Client: What is the starting design, and how does it sit on its target?

Consultant: The target is the transcriptional repressor MprA from Methanobrevibacter woesei: MKKAEDVIEETPFLITHIISIHKTHDIFLNKFIKESGIKPSQYYMLLYLNENKDFNQSEIAACCLMDRCGVSRAFKEFEEKGIITREISKESKREYDVSLTEKGQKIVDFLLSKEFEWEEEICDNFDIDSDELHRIMAQFSRLSVDFNKKRYSKK

The starting design is an 86-residue minibinder: SPSYLIDAAEEIDVNDDDDVDELDEITLEALNSDDGPIGFRVLIISGLKSMKRAIGIFRLQANPKIAKRLNEYRKEWKREKHGEKK

The predicted pose of the binder on its target:
């Protein structure tokens, strides 16, 4: 019988590949997230914190699809594990100033490196430059937008 | 026959990290089976169910400041992997 990867090659609609790539990427990354001692939902929180010092807990909850209690529990766990530090904001006692520690930064750097290794490993197996693949996919996306705008623009 | 994995994947409503783990294990079992059509079907079902939780990473990239920093990180990472060998 054919394997799943062989059936994928026979798939008639291009758009279906986005779903299979998304899910297999999720599985790959989730294994490394668990190895880092955190949960998949917590990884996105760390990415937000790494790039946005001004985020409050409500903004993080909205971005991570968590309630405020879930965010609060994750922050407490991160403090206990030495991943973040928290201080009550000088500007508002209802908010925290949150910072990644050196340990937290190393987790983020490791997981981001796995994101990019995933792309490079796939591209290397097919002798494709990952920057060229990015360009092709971006162009495909732009054309898709353009087709909709041309077809469904109000005149 | 791994067809029971289709029903297992269909029954999961992905709400927390434990649900993610369960769906990932079902999907891997289906992908490793000798029944390619069932493996592919489970992969698509699980992929669609997982899209709900992908919103976080997509919102990150919709912020231009964050997207710029992640792109800079990617370029630096590639340079270190390729440019420092002798």
């Amino acid at each position: 019988m054919k394997k799943a990867e062989d059936v994928i090659e026979e798939t008639p609609f291009l758009i279906t590949h986005i779903i299979s790539i998304h899910k297999t990427h999720d599985i790959f990354l989730n294994k490394f997230i668990k190895e880092s001692g955190i949960k998949p939902s917590q990884y996105y929180m760390l990415l937000y914190l790494n790039e946005n010092k001004d985020f409050n807990q409500s903004e993080i909850a909205a971005c991570c699809l968590m309630d405020r209690c879930g965010v609060s529990r994750a922050f407490k766990e991160f403090e206990e594990k030495g991943i973040i530090t928290r201080e009550i904001s000088k500007e508002s006692k209802r908010e925290y100033d949150v910072s990644l520690t050196e340990k937290g930064q190393k987790i983020v750097d490791f997981l981001l490196s796995k994101e990019f290794e995933w792309e490079e490993e796939i591209c290397d197996n097919f002798d494709i430059d990952s920057d060229e693949l990015h360009r092709i996919m971006a162009q495909f996306s732009r054309l898709s937008v353009d087709f909709n705008k041309k077809r469904y623009s109000k005149k | 026959s791994p067809s029971y994995l289709i029903d297992a994947a269909e029954e999961i409503d992905v709400n927390d990290d434990d649900d993610v783990d369960e769906l990932d294990e079902i999907t891997l079992e289906a992908l490793n089976s000798d029944d390619g059509p069932i493996g592919f079907r489970v992969l698509i079902i699980s992929g669609l169910k997982s899209m709900k939780r992908a919103i976080g990473i997509f919102r990150l990239q919709a912020n231009p400041k964050i997207a710029k920093r992640l792109n800079e990180y990617r370029k630096e990472w590639k340079r270190e992997k390729h440019g420092e060998k002798k």

All structures and binding changes here are a model's predictions, not experimental observations. Three binder helices form the interface. Helix 2 makes largely polar contacts with the target's K23 to S41. Helix 3 lays hydrophobic side chains along target V7 to T24, then reaches Y44 and L65. Helix 4 covers target L112 and F116, with its basic residues meeting acidic neighbours. Each step substitutes binder residues in the template, the best design so far.

Client: What does V20H/L48I do?

Consultant: The modelled interaction is about as strong as before. Binder V20 only grazes target N30, whereas histidine hydrogen-bonds to D26 and N30, perhaps repaying little more than the cost of displacing water. Either side chain at binder position 48 rests on target I19. The template stays.

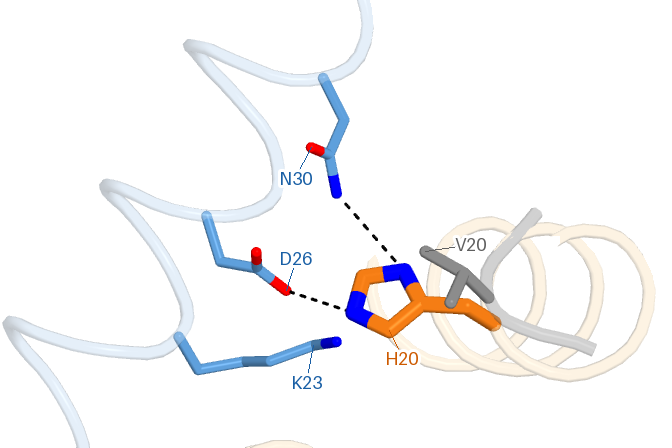
V20H beside target K23, D26 and N30, with the old side chain gray, the new one orange and target residues blue. The close-ups each come from a single predicted structure, whose polar contacts are dashed; a bond that most other predictions lack is treated as absent in the text.

Client: And G47Q/S50I?

Consultant: It is expected to be a far weaker binder, with no reliable placement, and is dropped. Binder G47 lies close to target I19, H22 and K23, while S50 hydrogen-bonds to K23. Glutamine may crowd that space, and isoleucine cannot make the bond, but their effects are inseparable.

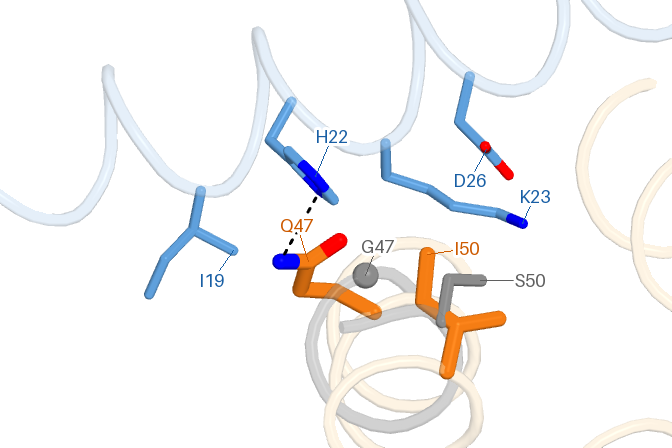
G47Q/S50I with target I19, H22, K23 and D26.

Client: What about D35N/I44L?

Consultant: Predicted binding is essentially unchanged, so the template stands. Leucine keeps isoleucine's hydrophobic contacts with target T16 and I19. In the binder's loop, N35 gives up target M1 and merely brushes K2, while D34 loses its salt bridge to target K3.

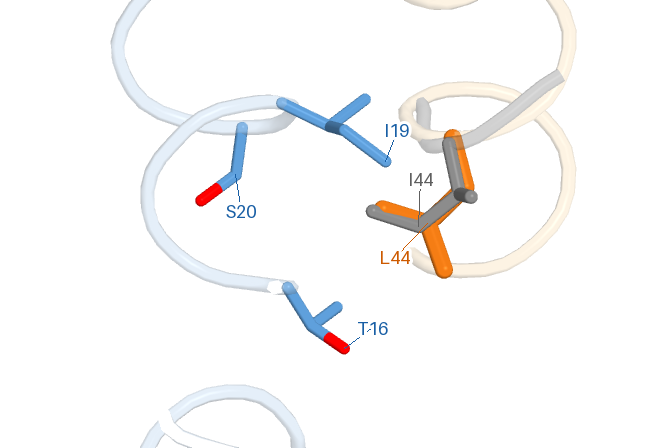
I44L with target T16, I19 and S20.

Client: How does R74N fare?

Consultant: The modelled interface deteriorates sharply, leaving the pose uncertain. Binder R74 lies against target F116 and H134, forms salt bridges with E119 and D131, and hydrogen-bonds to S130. Asparagine presumably lacks the reach and charge for this acidic patch. Arginine stays.

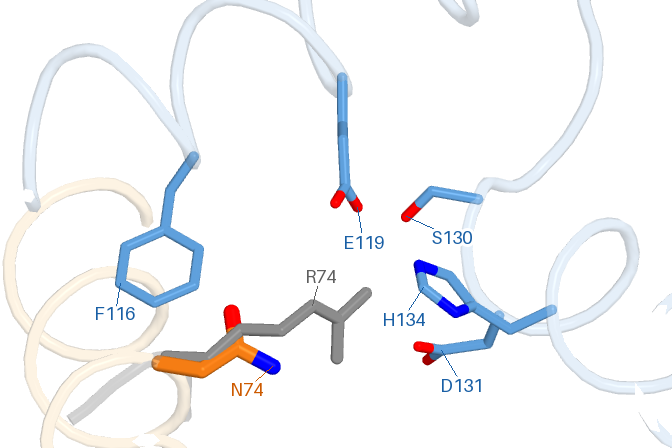
R74N with target F116, E119, S130, D131 and H134.

Client: What happens with F40A/I55F?

Consultant: The modelled interface holds roughly level, and neither is adopted. Binder A40 keeps target V7 and I8 but loses T11 and T16, and F55 lacks isoleucine's contact with target L65. New contacts, including binder I44 against target I8, may compensate.

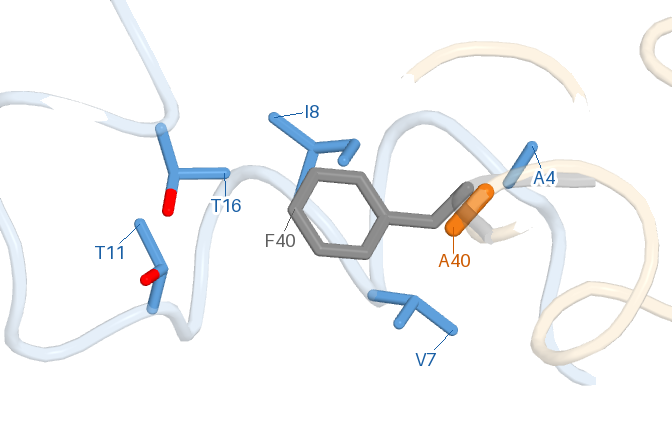
F40A with target A4, V7, I8, T11 and T16.

Client: And F40Y alone?

Consultant: It is predicted to bind about as tightly, so phenylalanine remains. Tyrosine still covers target V7 and I8 and hydrogen-bonds to T11, but loses T16. This site apparently accepts quite different sizes.

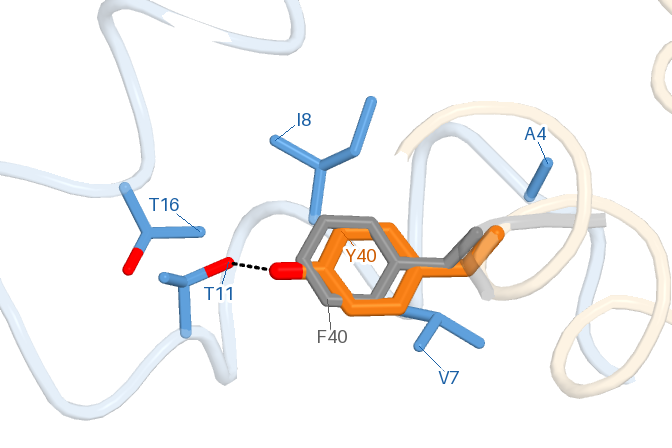
F40Y with target A4, V7, I8, T11 and T16.

Client: What comes of D34M/S50K?

Consultant: The modelled interaction gets much weaker, no dependable pose emerges, and both are discarded. Methionine cannot keep binder D34's salt bridge to target K3, though that bridge seemed dispensable earlier. Lysine replaces serine's hydrogen-bonding hydroxyl with a positive charge near target K23, a plausible but unproven cause.

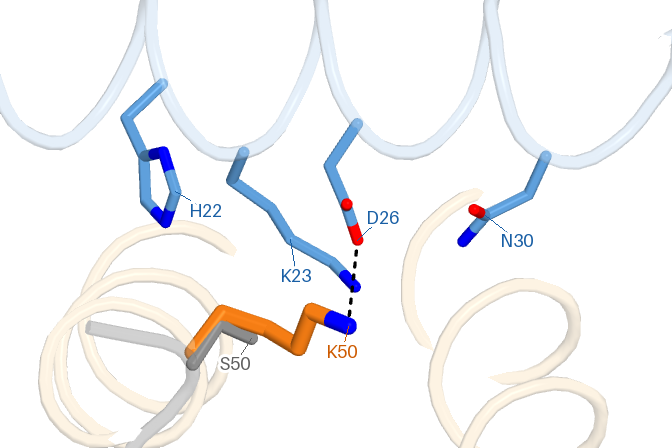
S50K with target H22, K23, D26 and N30.

Client: What about E25Y?

Consultant: Expected binding hardly moves, and the template is unchanged. Binder E25's salt bridge with target K31 disappears, and tyrosine finds no lasting partner, suggesting that this pairing contributes little.

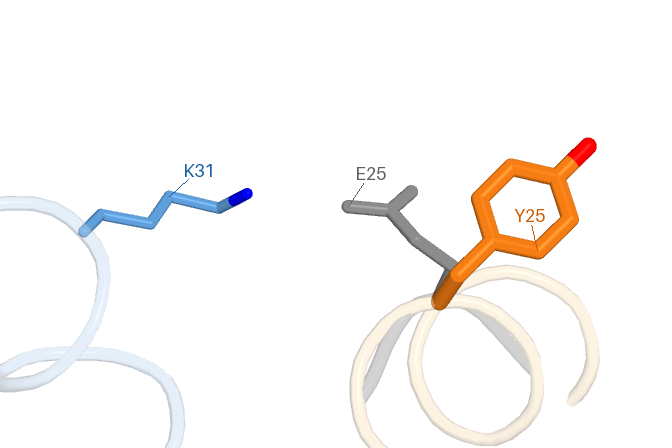
E25Y with target K31.

Client: And D34E/Y73R?

Consultant: This is predicted to bind more tightly and becomes the template. Binder Y73 rests on target D109, L112 and F116. Arginine keeps the two hydrophobic contacts and adds salt bridges to E51 and D109, suiting a greasy patch with an acidic rim. Meanwhile, binder E34 loses the bridge to target K3, and binder R74 releases target E119 and S130. R73 is the likelier contributor, but neither substitution is isolated.

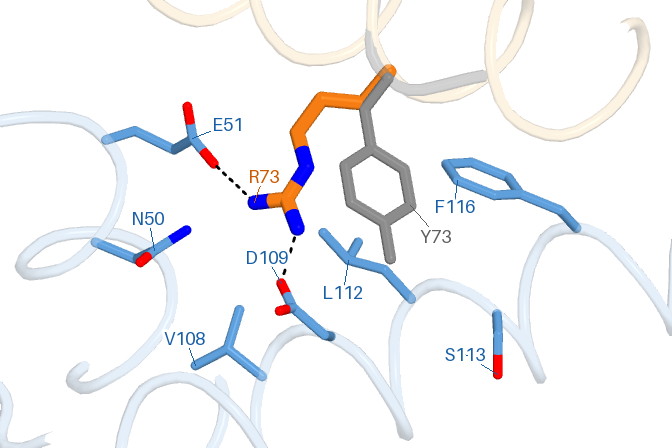
Y73R with target N50, E51, V108, D109, L112, S113 and F116.

Client: How does V20D/I55F compare?

Consultant: The modelled interface deteriorates, so both are left behind. Binder F55 touches target L65 as isoleucine does, while D20 loses valine's faint contacts with target N30 and P40. Binder D24 now sits near target D26, suggesting repulsion, and binder R73 slips off target F116.

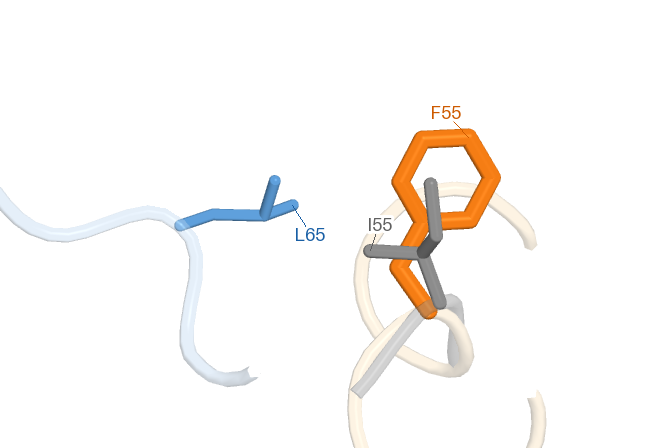
I55F with target L65.

Client: What does H82R do?

Consultant: The modelled interaction stays much the same, and histidine is retained. Both side chains only skim target E120, and binder K78 gains a salt bridge to it without evident benefit.

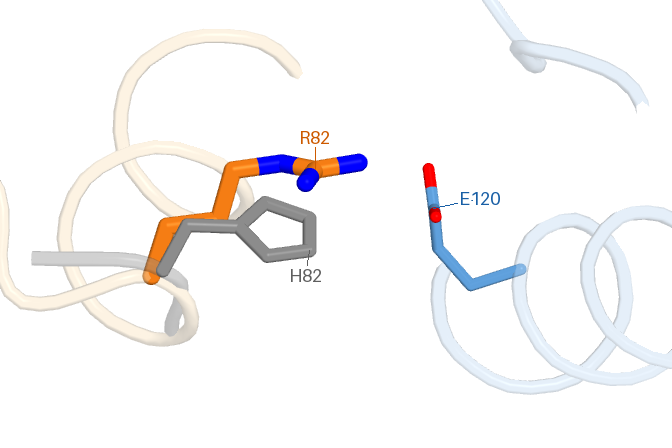
H82R with target E120.

Client: And G56P?

Consultant: It is expected to be a stronger binder and is carried forward. Glycine scarcely reaches target Y44 and C63, whereas proline's ring nestles against Y44 and C64. It probably fills a small hydrophobic gap and may also restrain the binder's backbone.

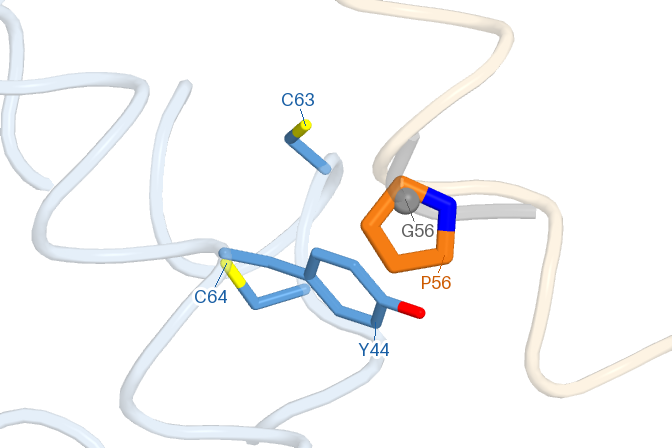
G56P with target Y44, C63 and C64.

Client: What about D17F/D35N?

Consultant: The pair is predicted to bind far more weakly and is rejected. Binder D17 contacts target K39 and P40 and hydrogen-bonds to S41's backbone and side chain. Phenylalanine cannot make those bonds and only brushes P40 and L65, although binder D18 picks up target S41. Binder N35 settles against target M1. Since D35N was tolerated in another pair, D17F is the likelier cause.

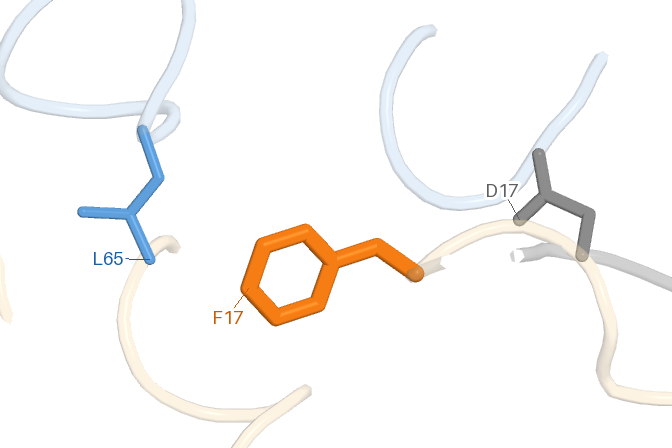
D17F near target L65, with the old binder overlaid on the new pose.

Client: How does L43G fare?

Consultant: The modelled interaction gets much weaker, so leucine stays. Binder L43 fits against target S20, K23 and T24, while glycine just grazes K23. That probably leaves a cavity, and glycine may also loosen the helix.

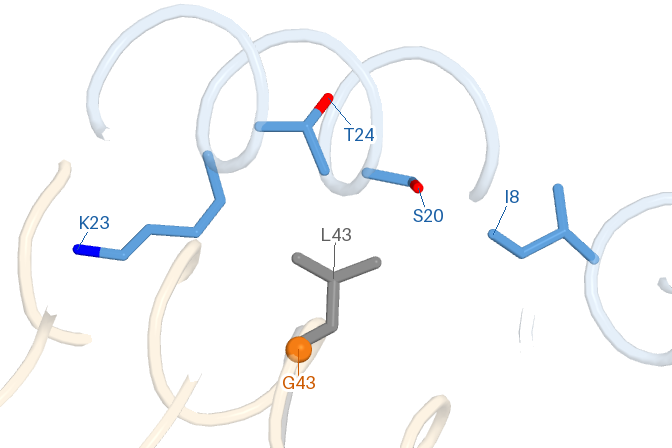
L43G with target I8, S20, K23 and T24.

Client: And I55E/I57L?

Consultant: The modelled interface improves, making this the template. Binder position 55 still touches target L65, and position 57 still touches target Y44. Elsewhere, binder I44 loses target T16, and binder R59 loses its hydrogen bond to target A62's backbone. These contacts do not explain the gain, and neither substitution can be credited alone.

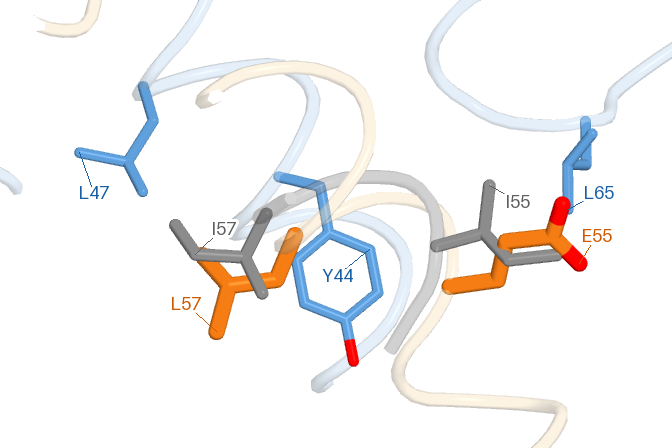
I55E/I57L with target Y44, L47 and L65.

Client: What happens with S50E/R73K?

Consultant: It is expected to be a weaker binder, and the template stands. Binder S50 is by now only loosely in contact, whereas glutamate presses on target H22 and the like-charged D26. Binder K73 keeps target E51 and F116 but loses arginine's contacts with D109 and L112. Repulsion and shorter reach could both contribute.

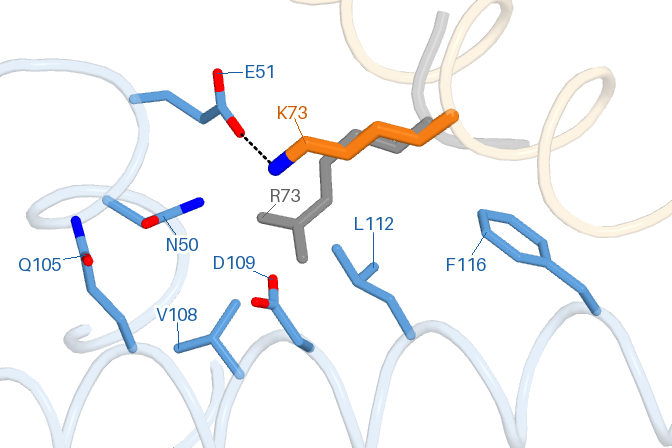
R73K with target N50, E51, Q105, V108, D109, L112 and F116.

Client: And D17Y/P56F?

Consultant: This is predicted to bind more weakly and is not kept. Binder Y17 trades aspartate's hydrogen bonds to target S41 for contact with L65, as binder D18 moves in on S41. Binder F56 adds target S41 and C63 to proline's Y44, C64 and L65. That wider contact may fail to offset the lost aspartate, or may itself crowd the site.

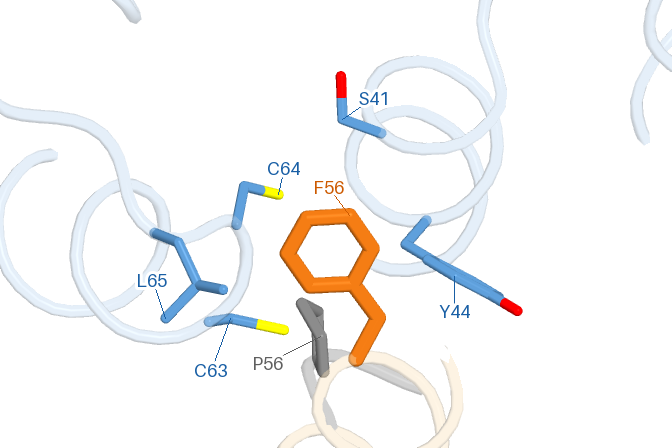
P56F with target S41, Y44, C63, C64 and L65.

Client: Which design comes out best overall?

Consultant: The one carrying D34E/I55E/G56P/I57L/Y73R, which has a confidently modelled interface and is predicted to bind far more tightly than the start: SPSYLIDAAEEIDVNDDDDVDELDEITLEALNSEDGPIGFRVLIISGLKSMKRAEPLFRLQANPKIAKRLNERRKEWKREKHGEKK

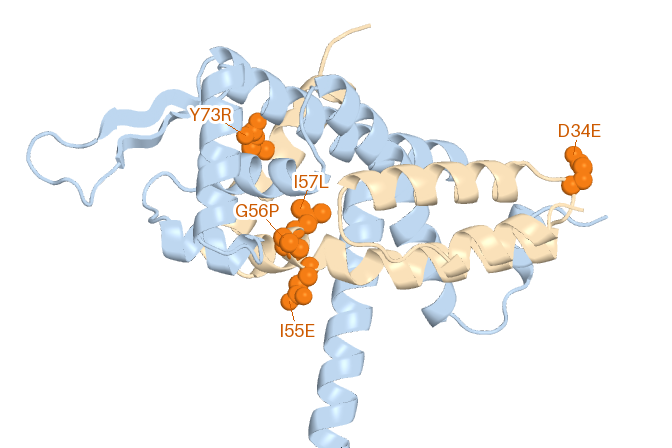
The final complex, with the target pale blue, the binder pale orange and side chains differing from the start as orange spheres.

Client: So what does this target want from a binder?

Consultant: The predictions favor hydrophobic packing flanked by well-placed charges. On the binder, keep L43's bulk against target S20, K23 and T24, a compact proline at 56 against target Y44 and C64, and R74's long, positive side chain reaching target D131. Evidence from paired substitutions also favors aspartate at 17 for target S41, arginine at 73 spanning target E51, D109, L112 and F116, and E55 together with L57.

Binder positions 25, 40 and 82 look more forgiving. Avoid shortening 43 or 74, and be wary of aromatics at 17, larger residues at 47 and 50, and extra negative charge near target D26, although those warnings all come from paired substitutions.